A minibinder against the transcription factor NusG

The target is the transcription termination/antitermination protein NusG from Holospora, or possibly one domain of it.

Target sequence: MGMNNALRWYILRVISNAETSIALEVEKQLKDAGLWKDIYQTLVVSKKIEVVRRGVRQQINEKLFPGYVFVRLILTDSLSDVIRNTSRVLGFLGNDSGPQCLSDEEVEKMLHQASQEVSPSSVPRTLEVGQIIKISGGLFSAMEGMIESKDLLKQRVKVSISILGRLTAVDLGFDQVEIIEE

Starting binder sequence: SSVKMFLYGMMAFIYLKHLIRYIGLKAIEKLPDELAEEAEEKLDAYLEKMTEEMIEYLEKEQEKNQ

Modelled complex:
């Protein structure tokens, strides 16, 4: 799509293991060029995880998209030129027509889903259509149902449950279901 | 869009990676500390390699859909 006047998210490909410093340098280069606005944002997507190292539990920050920096901008040719010329920035993700954007809603959904805890009973490779599952969270907790479909990209399943003797399809996250092994 | 497919593919992969780590760390908790450190290093290296390969795969798929 062509340029518009709306704030949108873009993804930059950058040199790995320097994402945070590159994000700061992008902000600096835009500020030095007089192009930075307070509504713009850079984001290095990470999650604190707990690991055991040498017998000690400790927290580390894991970068979920190594080699990538998210930026929220009203993208113009001027902004694009500065960003592309920033050290260790390889370019924008996109197609032949130029950088492709994401909406705030898509990025917010990604951040929410990427931060969720997982368990063995919700492994996508073990969730299959026709399996009987137990709902472990939300309004329908403790109910059992059968998987009708799954969407691995959205991390959702559609589950058929019985409510008052009638089958009802409900849309659930992977973290809200547990496989009943029989 | 091709960027959206990259995003959603990475989201699914991140979920799988965290699950593999969870299972691996649970198994490692049963090992002596001497073996556990080596096993964690190998688990981390495996997940890093998987991540590099998945990103490369998804970028290739993004280019095909242009």
């Amino acid at each position: 799509m062509g340029m518009n006047n709306a704030l949108r998210w873009y993804i930059l490909r950058v040199i790995s293991n320097a994402e945070t410093s590159i994000a700061l340098e992008v902000e600096k280069q835009l500020k030095d060029a007089g192009l930075w606005k307070d509504i713009y944002q850079t984001l290095v997507v990470s999650k604190k995880i707990e690991v055991v190292r040498r017998g000690v539990r400790q927290q580390i920050n894991e970068k979920l998209f190594p080699g990538y920096v998210f930026v929220r901008l009203i993208l113009t040719d001027s902004l694009s030129d500065v960003i592309r010329n920033t050290s260790r920035v390889l370019g924008f993700l996109g197609n032949d027509s130029g950088p492709q954007c994401l909406s705030d809603e898509e990025v917010e959904k990604m951040l929410h889903q990427a931060s969720q805890e997982v368990s063995p009973s919700s492994v996508p490779r073990t969730l299959e259509v026709g399996q009987i599952i137990k709902i472990s969270g939300g309004l329908f907790s403790a109910m059992e149902g059968m998987i009708e479909s799954k969407d691995l990209l959205k991390q959702r399943v559609k589950v058929s449950i019985s409510i008052l003797g009638r089958l009802t399809a409900v849309d659930l996250g992977f973290d809200q279901v547990e496989i009943i092994e029989e | 869009s091709s960027v959206k497919m990259f995003l959603y593919g990475m989201m699914a992969f991140i979920y799988l990676k965290h699950l593999i780590r969870y299972i691996g760390l649970k198994a490692i908790e049963k090992l002596p500390d001497e073996l556990a450190e080596e096993a964690e290093e190998k688990l981390d290296a495996y997940l890093e390699k998987m991540t590099e390969e998945m990103i490369e795969y998804l970028e290739k798929e993004q280019e095909k859909n242009q």

Everything below, structures and effects on binding alike, comes from computer models; none of it has been tested at the bench.

The first round pairs two mutations in the binder's first helix, p.His18Met/p.Leu25Ile. His18 lies against the target's Lys47, while Leu25 has no lasting contact. The double variant is predicted to keep the affinity of the starting design. Met18 still lies against Lys47 and also reaches the target's Val118, and Ile25 only grazes Glu50. The extra nonpolar contact at Val118 probably counts for little. The starting design remains the baseline.

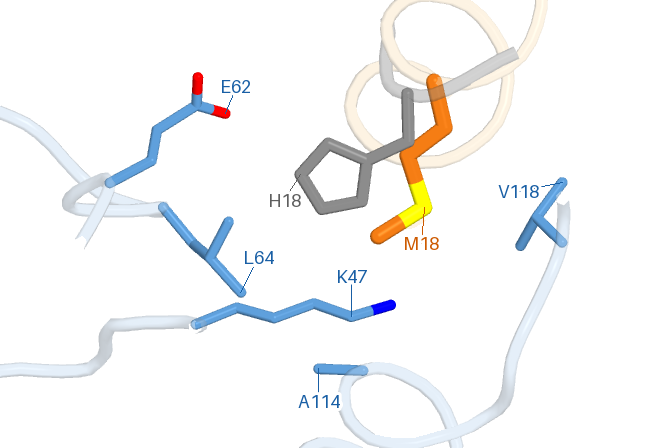
Binder mutation p.His18Met, with the old side chain in gray, the new one in orange and target residues, including Lys47 and Val118, in blue. Here and below, any dashes link polar atoms that lie close in one sampled model; the text counts only contacts that most of the models share.

The next round is p.Met5Ile/p.Asp44Pro. Met5, in the first helix, has no steady partner on the target; Asp44, in the second, forms a salt bridge with the target's Arg53. In the model, this form of the binder grips the target more tightly. Ile5 and Pro44 make no steady contact, but the binder's Glu40 gains hydrogen bonds to the backbone of the target's Arg54 and Gly55. These may offset the lost salt bridge, though the contacts do not show which mutation matters. The double variant becomes the baseline.

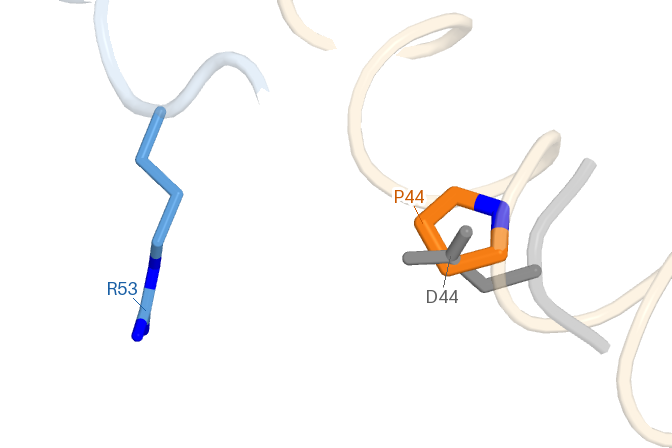
Binder mutation p.Asp44Pro beside target residue Arg53.

Round three is p.Ser1Asn/p.Pro44Asp. Ser1, in the loop before the first helix, hydrogen-bonds to the target's Gln100; Pro44 touches nothing steadily. The variant is predicted to bind less strongly than the baseline. Asn1 rests against Gln100 without the hydrogen bond. Asp44 recovers its salt bridge with Arg53, while Glu40 loses its bonds to the backbone of Arg54 and Gly55. The recovered charge pair apparently does not pay for the other changes, but the two mutations cannot be separated. The baseline stands.

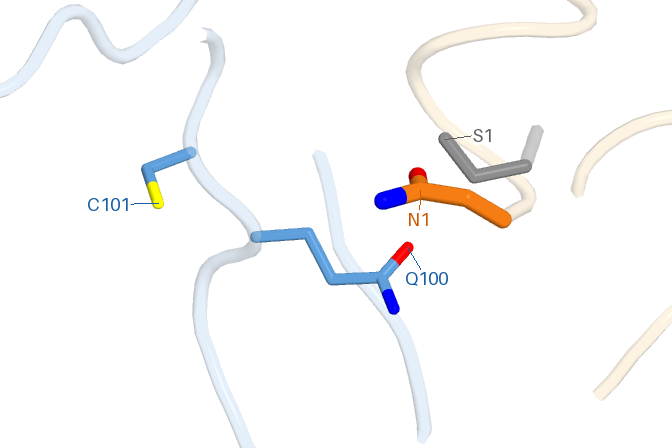
Binder mutation p.Ser1Asn near target residues Gln100 and Cys101.

Round four combines p.Tyr8Met/p.Tyr15His/p.Arg21Lys/p.Glu59Gln. In the first helix, Tyr8 hydrogen-bonds to the target's Glu106, Tyr15 lies against Val118, and Arg21 touches Ile49 and forms a salt bridge with Glu62. In the second, Glu59 pairs with the target's Arg13 and hydrogen-bonds to Tyr68. What the four mutations do to predicted binding is weaken it greatly. Met8 finds no steady partner, His15 skims Gln113, Lys21 no longer pairs with Glu62, and Gln59 merely rests against Arg13. A neutral glutamine cannot form a salt bridge, which may be part of the loss. The baseline is unchanged.

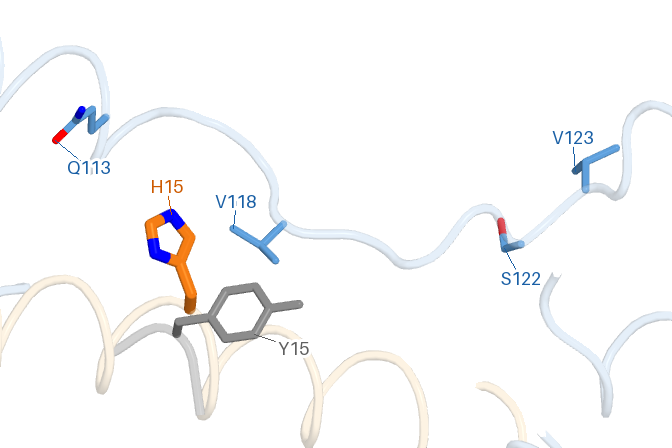
Binder mutation p.Tyr15His near target residues Gln113, Val118, Ser122 and Val123.

Round five is p.Val3Ala/p.Ala12Pro/p.His18Gln/p.Glu40Gln. Val3, early in the first helix, lies against the target's Leu93, Gln100 and Leu102, and its backbone hydrogen-bonds to Gln100. Ala12 has no steady contact, His18 touches Lys47 and Val118, and Glu40 holds Val52 and the backbone of Arg54 and Gly55. Predicted affinity for the target after these mutations: reduced. Ala3 keeps its backbone bond but exchanges Leu93 for Ile11; Pro12 grazes Gln155; Gln18 keeps only Val118, and Gln40 only Val52. Proline often strains the inside of a helix, so Pro12 may contribute, but no single mutation can be blamed. The baseline stays.

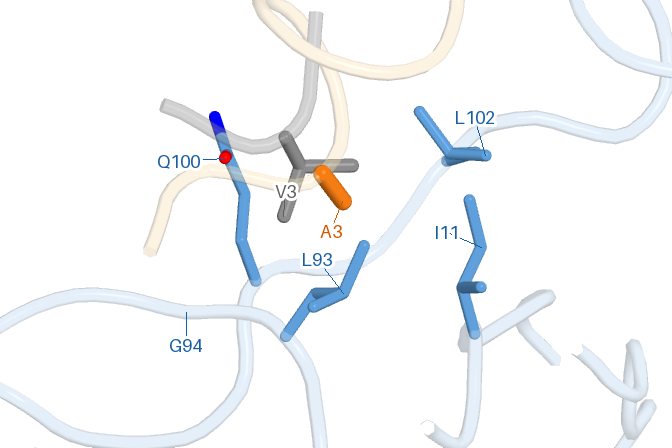
Binder mutation p.Val3Ala, here combined with three others, near target residues Ile11, Leu93, Gln100 and Leu102.

Round six is p.Lys4Arg/p.Leu25Asn, both in the first helix. Lys4 forms a salt bridge with the target's Glu106, and Leu25 lies against Val52. The model expects this variant to keep the affinity of the baseline. Arg4 retains the salt bridge, touches Leu102 and hydrogen-bonds to the backbone of Cys101. Asn25 has no steady contact, and Glu40 loses its two backbone partners. Both lysine and arginine are positively charged, which likely explains why the change at position 4 is tolerated. The baseline carries on.

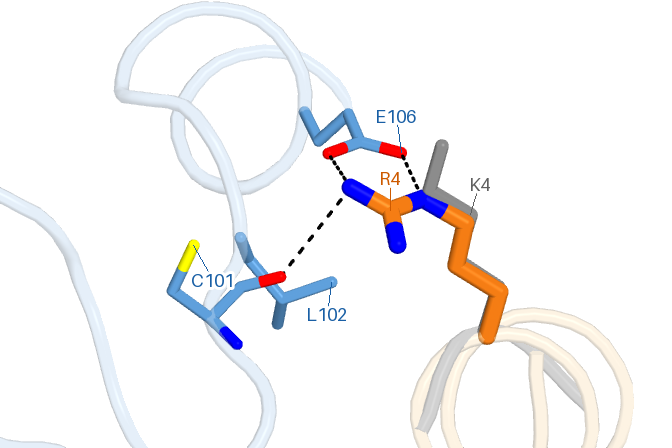
Binder mutation p.Lys4Arg near target residues Cys101, Leu102 and Glu106.

Round seven is p.Val3Ala/p.Leu25Asn. As before, Val3 touches the target's Leu93, Gln100 and Leu102 and holds Gln100 through its backbone, while Leu25 lies against Val52. The computed result is a binder that grips the target more tightly. Ala3 gives up Leu93 and the backbone bond, but Ser1 now hydrogen-bonds to the backbone of Cys101 and Ser2 to Asn95. Asn25 bonds to the backbone of Glu50. The smaller alanine may let the start of the helix settle better, though Asn25 could share the credit. This variant is the new baseline.

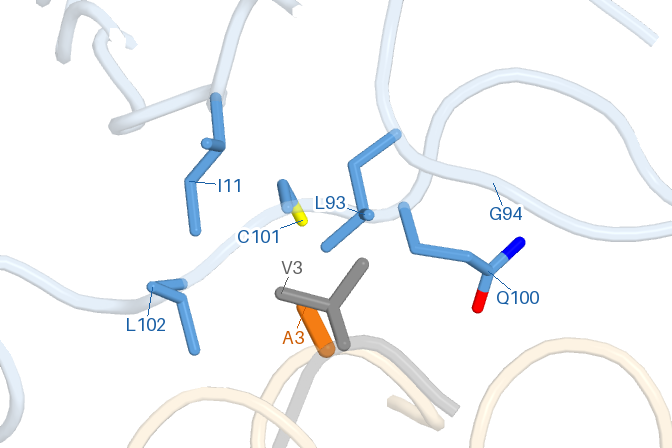
Binder mutation p.Val3Ala, here combined with p.Leu25Asn, near target residues Leu93, Gln100, Cys101 and Leu102.

Round eight is p.His18Lys/p.Glu40Trp/p.Glu63Arg/p.Asn65Tyr. His18 lies against the target's Lys47. Glu40 touches Val52 and Arg53 and bonds to the backbone of Arg54 and Gly55. Near the binder's end, Glu63 grazes Gly94 and Asn95, and Asn65 holds Asn95 through its own backbone. The variant is predicted to bind more strongly than the baseline. Lys18 hydrogen-bonds to the backbone of Gln113, Ala114 and Gln116, Trp40 still covers Val52, and positions 63 and 65 keep their contacts. The binder shifts in place, and Glu59 loses Arg13 and Tyr68. Lys18's new bonds may outweigh the nearby like charge of Lys47, but four mutations share the result. They all enter the baseline.

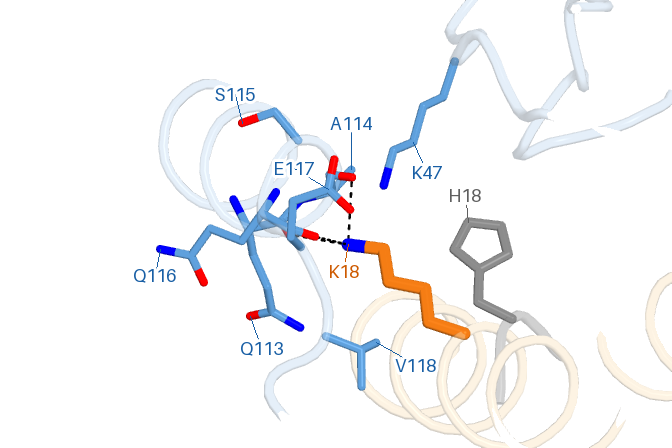
Binder mutation p.His18Lys near target residues Lys47, Gln113, Ala114, Gln116 and Val118.

Round nine is p.Lys4Asn/p.Lys18Thr. Lys4 pairs with the target's Glu106; Lys18 holds the backbone of Gln113, Ala114 and Gln116. What this does to predicted binding is weaken it severely. Asn4 touches only Leu102, and Thr18 only Val118. The binder shifts, and Ser1 and Ser2 lose their hydrogen bonds. Asparagine carries no charge to pair with Glu106, a likely part of the loss. The baseline holds.

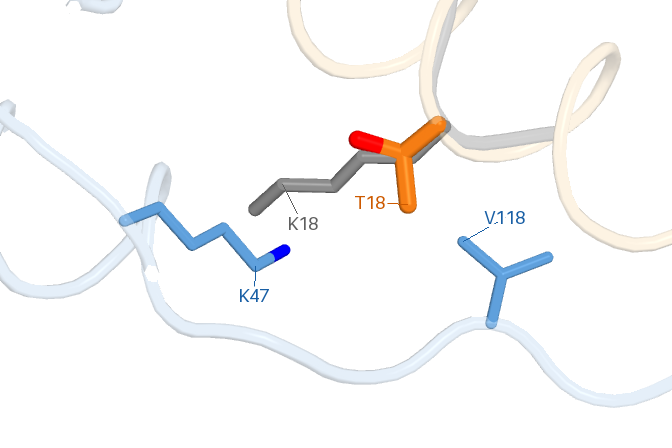
Binder mutation p.Lys18Thr near target residues Lys47 and Val118, with the old binder laid onto the new pose.

Round ten is p.Leu7Lys/p.Arg21Tyr. Leu7 sits among the target's Phe65, Phe70, Leu102, Glu106 and Met110, and Arg21 forms a salt bridge with Glu62. Predicted affinity for the target after the change: sharply reduced. The model cannot place this variant reliably, so its new contacts cannot be described. A charged lysine is a poor match for a largely nonpolar site, and tyrosine cannot replace arginine's charge; either may be at fault. The baseline stays.

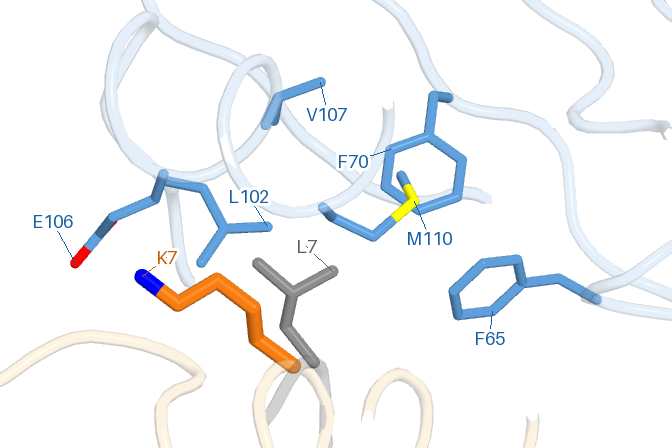
Binder mutation p.Leu7Lys near target residues Phe65, Phe70, Leu102 and Met110, with the variant laid onto the earlier design's pose.

Round eleven is p.Leu7Tyr/p.Glu29Ala. Leu7 fills the same nonpolar site, and Glu29, late in the first helix, forms a salt bridge with the target's Arg57. The variant is expected to lose a great deal of affinity. Tyr7 keeps Leu102, Glu106 and Met110 and bonds to the backbone of Glu106, but leaves Phe65 and Phe70. Ala29 touches nothing steadily, and Ser1 and Ser2 again lose their bonds. Tyrosine is probably too large and polar here, though the lost salt bridge may also count. The baseline is kept.

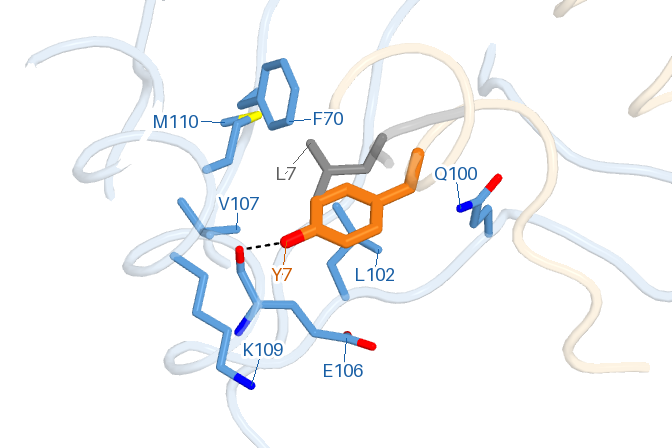
Binder mutation p.Leu7Tyr near target residues Phe70, Leu102, Glu106 and Met110.

Round twelve is p.Lys4Pro/p.Lys18Arg. Lys4 again pairs with the target's Glu106, and Lys18 bonds to the backbone of Gln113, Ala114 and Gln116. In the model, this binder grips the target far less tightly. Pro4 touches only Leu102. Arg18 keeps its bonds to Ala114 and Gln116 but not Gln113, and rests against Lys47. Like Asn4, Pro4 has no charge for Glu106, which probably matters, although Arg18 is not cleared. The baseline remains.

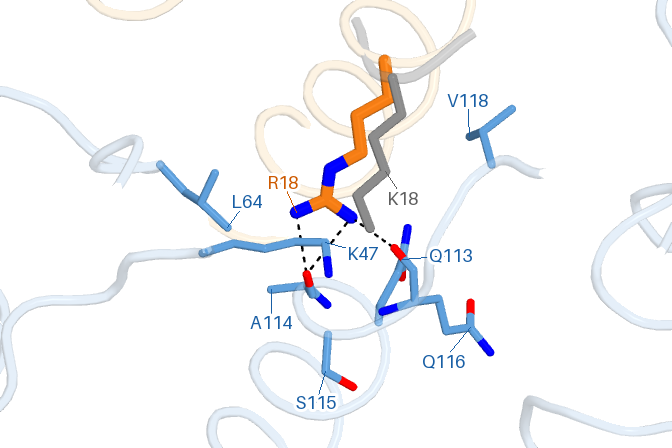
Binder mutation p.Lys18Arg near target residues Lys47, Gln113, Ala114, Gln116 and Val118.

Round thirteen is p.Ala3Val/p.Tyr65Lys. Ala3 touches the target's Gln100 and Leu102, and Tyr65 holds Asn95 through its backbone. The variant is predicted to bind less strongly than the baseline. Val3 gains Ile11 and Leu93, but Lys65 loses Asn95, and the bonds of Ser1 and Ser2 disappear. The added nonpolar contact seems not to repay those losses. The baseline stands.

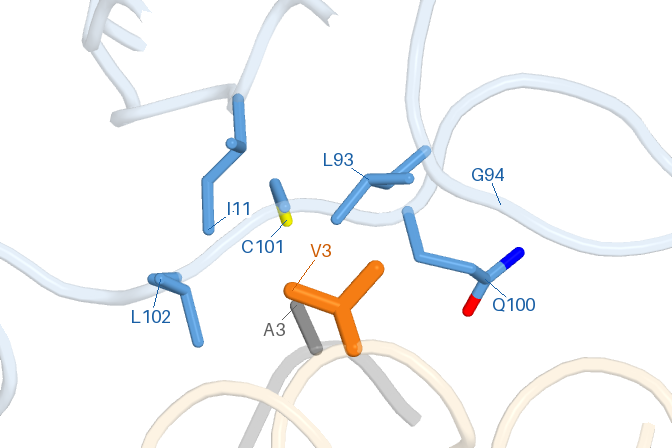
Binder mutation p.Ala3Val near target residues Ile11, Leu93, Gln100 and Leu102.

Round fourteen is p.Ser1Gln/p.Trp40Gln/p.Arg63Glu/p.Tyr65Asn. Ser1 bonds to the backbone of the target's Cys101, Trp40 covers Val52, Arg63 grazes Gly94 and Asn95, and Tyr65 holds Asn95. What the set does to predicted binding is weaken it greatly. Gln1 now holds Gln100 through its backbone, Gln40 still touches Val52, and positions 63 and 65 lose their contacts. Polar glutamine suits Val52 less well than tryptophan does, but that is at most part of the story. The baseline is unchanged.

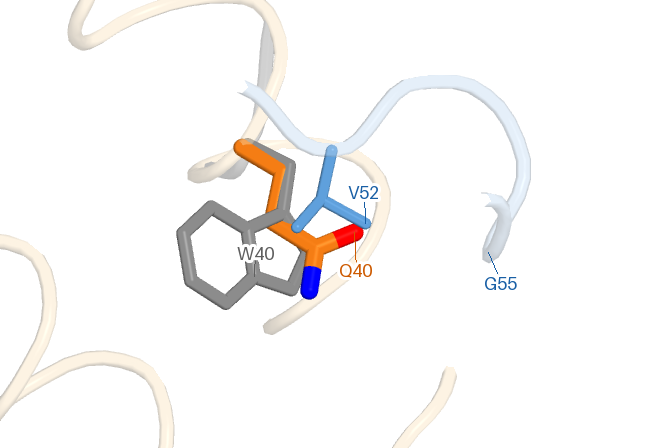
Binder mutation p.Trp40Gln near target residues Val52 and Gly55, with the old binder laid onto the new pose.

Round fifteen is p.Phe6Met/p.Leu7Ile/p.Tyr15Trp/p.Arg63Ser. Phe6 lies against the target's Ile11, Phe65, Tyr68 and Leu93, beside Leu7 in its site. Tyr15 skims Gln113 and Ser122, and Arg63 grazes Gly94 and Asn95. Predicted affinity for the target after these mutations: much reduced. Met6 keeps only Tyr68 and Leu93. Ile7 gains Ile11 but loses Leu102, Glu106 and Met110. Trp15 reaches Val118, and Ser63 reaches nothing steady. Methionine lacks phenylalanine's aromatic ring and isoleucine differs in shape from leucine, so both may fill the site less well. The baseline stays.

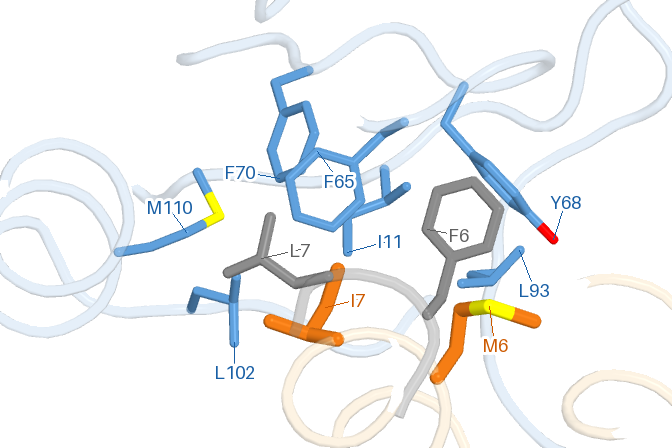
Binder mutations p.Phe6Met and p.Leu7Ile near target residues Ile11, Phe65, Tyr68, Phe70, Leu93, Leu102 and Met110.

Round sixteen is p.Lys17Gln/p.Tyr65Asn. Lys17, in the first helix, forms a salt bridge with the target's Glu62, and Tyr65 holds Asn95 through its backbone. The variant is expected to lose much of its affinity. Gln17 keeps only a hydrogen bond to Glu62, while Asn65 retains its backbone bond. Ser2 loses its backbone bond to Gln100, and Tyr22 its contact with Pro120. The missing charge at position 17 is a likely cause, but not an isolated one. The baseline is not replaced.

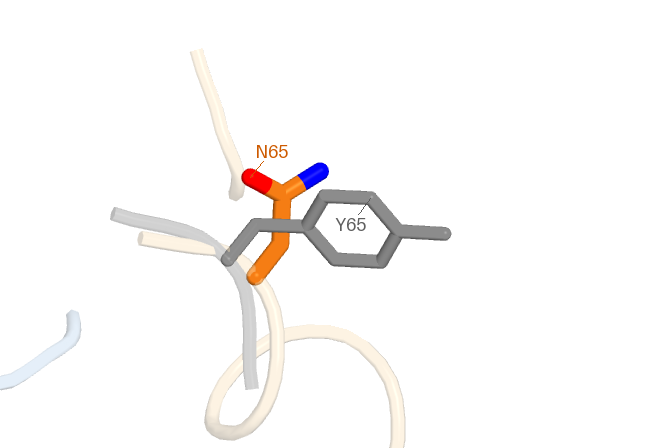
Binder mutation p.Tyr65Asn, with no target residue close enough to be drawn.

The best design is therefore the round-eight variant, which carries p.Val3Ala, p.Met5Ile, p.His18Lys, p.Leu25Asn, p.Glu40Trp, p.Asp44Pro, p.Glu63Arg and p.Asn65Tyr. It is predicted to bind far more strongly than the starting design.

Final binder sequence: SSAKIFLYGMMAFIYLKKLIRYIGNKAIEKLPDELAEEAWEKLPAYLEKMTEEMIEYLEKEQRKYQ

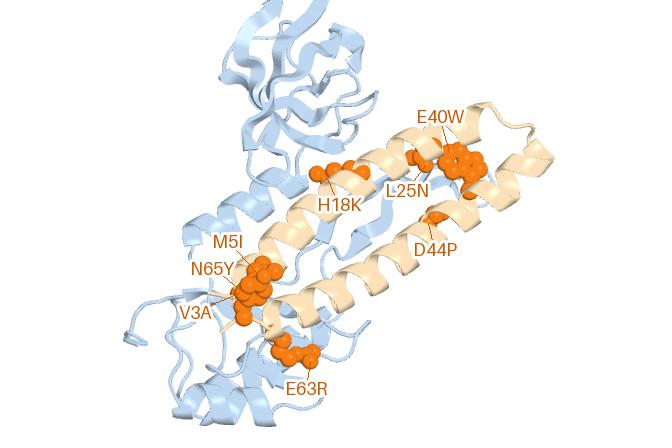
The whole final complex, with the target in pale blue, the binder in pale orange and the side chains that differ from the start as orange spheres.

Taken together, the predictions favor a binder whose first helix carries most of the interface. Phe6 and Leu7 supply its nonpolar core, against the target's Ile11, Phe65, Tyr68, Phe70, Leu93, Leu102 and Met110. Lysine, tyrosine and isoleucine at position 7 all come with large predicted losses, though always alongside other mutations. Around this core, the target's acidic residues call for positive charge: Lys4 or Arg4 facing Glu106, and Lys17 and Arg21 facing Glu62. Neutral replacements at these positions appear only in variants predicted to bind much less strongly.

Position 3 seems to prefer a small alanine, which in the best design goes with hydrogen bonds from Ser1 and Ser2, although one combination containing it is predicted to do worse. At position 18, lysine is in the best design and reaches the target's backbone; the rounds with threonine and arginine, both predicted to bind far less strongly, also alter Lys4, so the preference is tentative. In the second helix, Trp40 over Val52 and Pro44 are favored, but neither is tested alone. The things to avoid are charge or extra bulk at position 7, loss of positive charge opposite Glu106 and Glu62, and the assumption that one more contact always brings a gain in predicted affinity.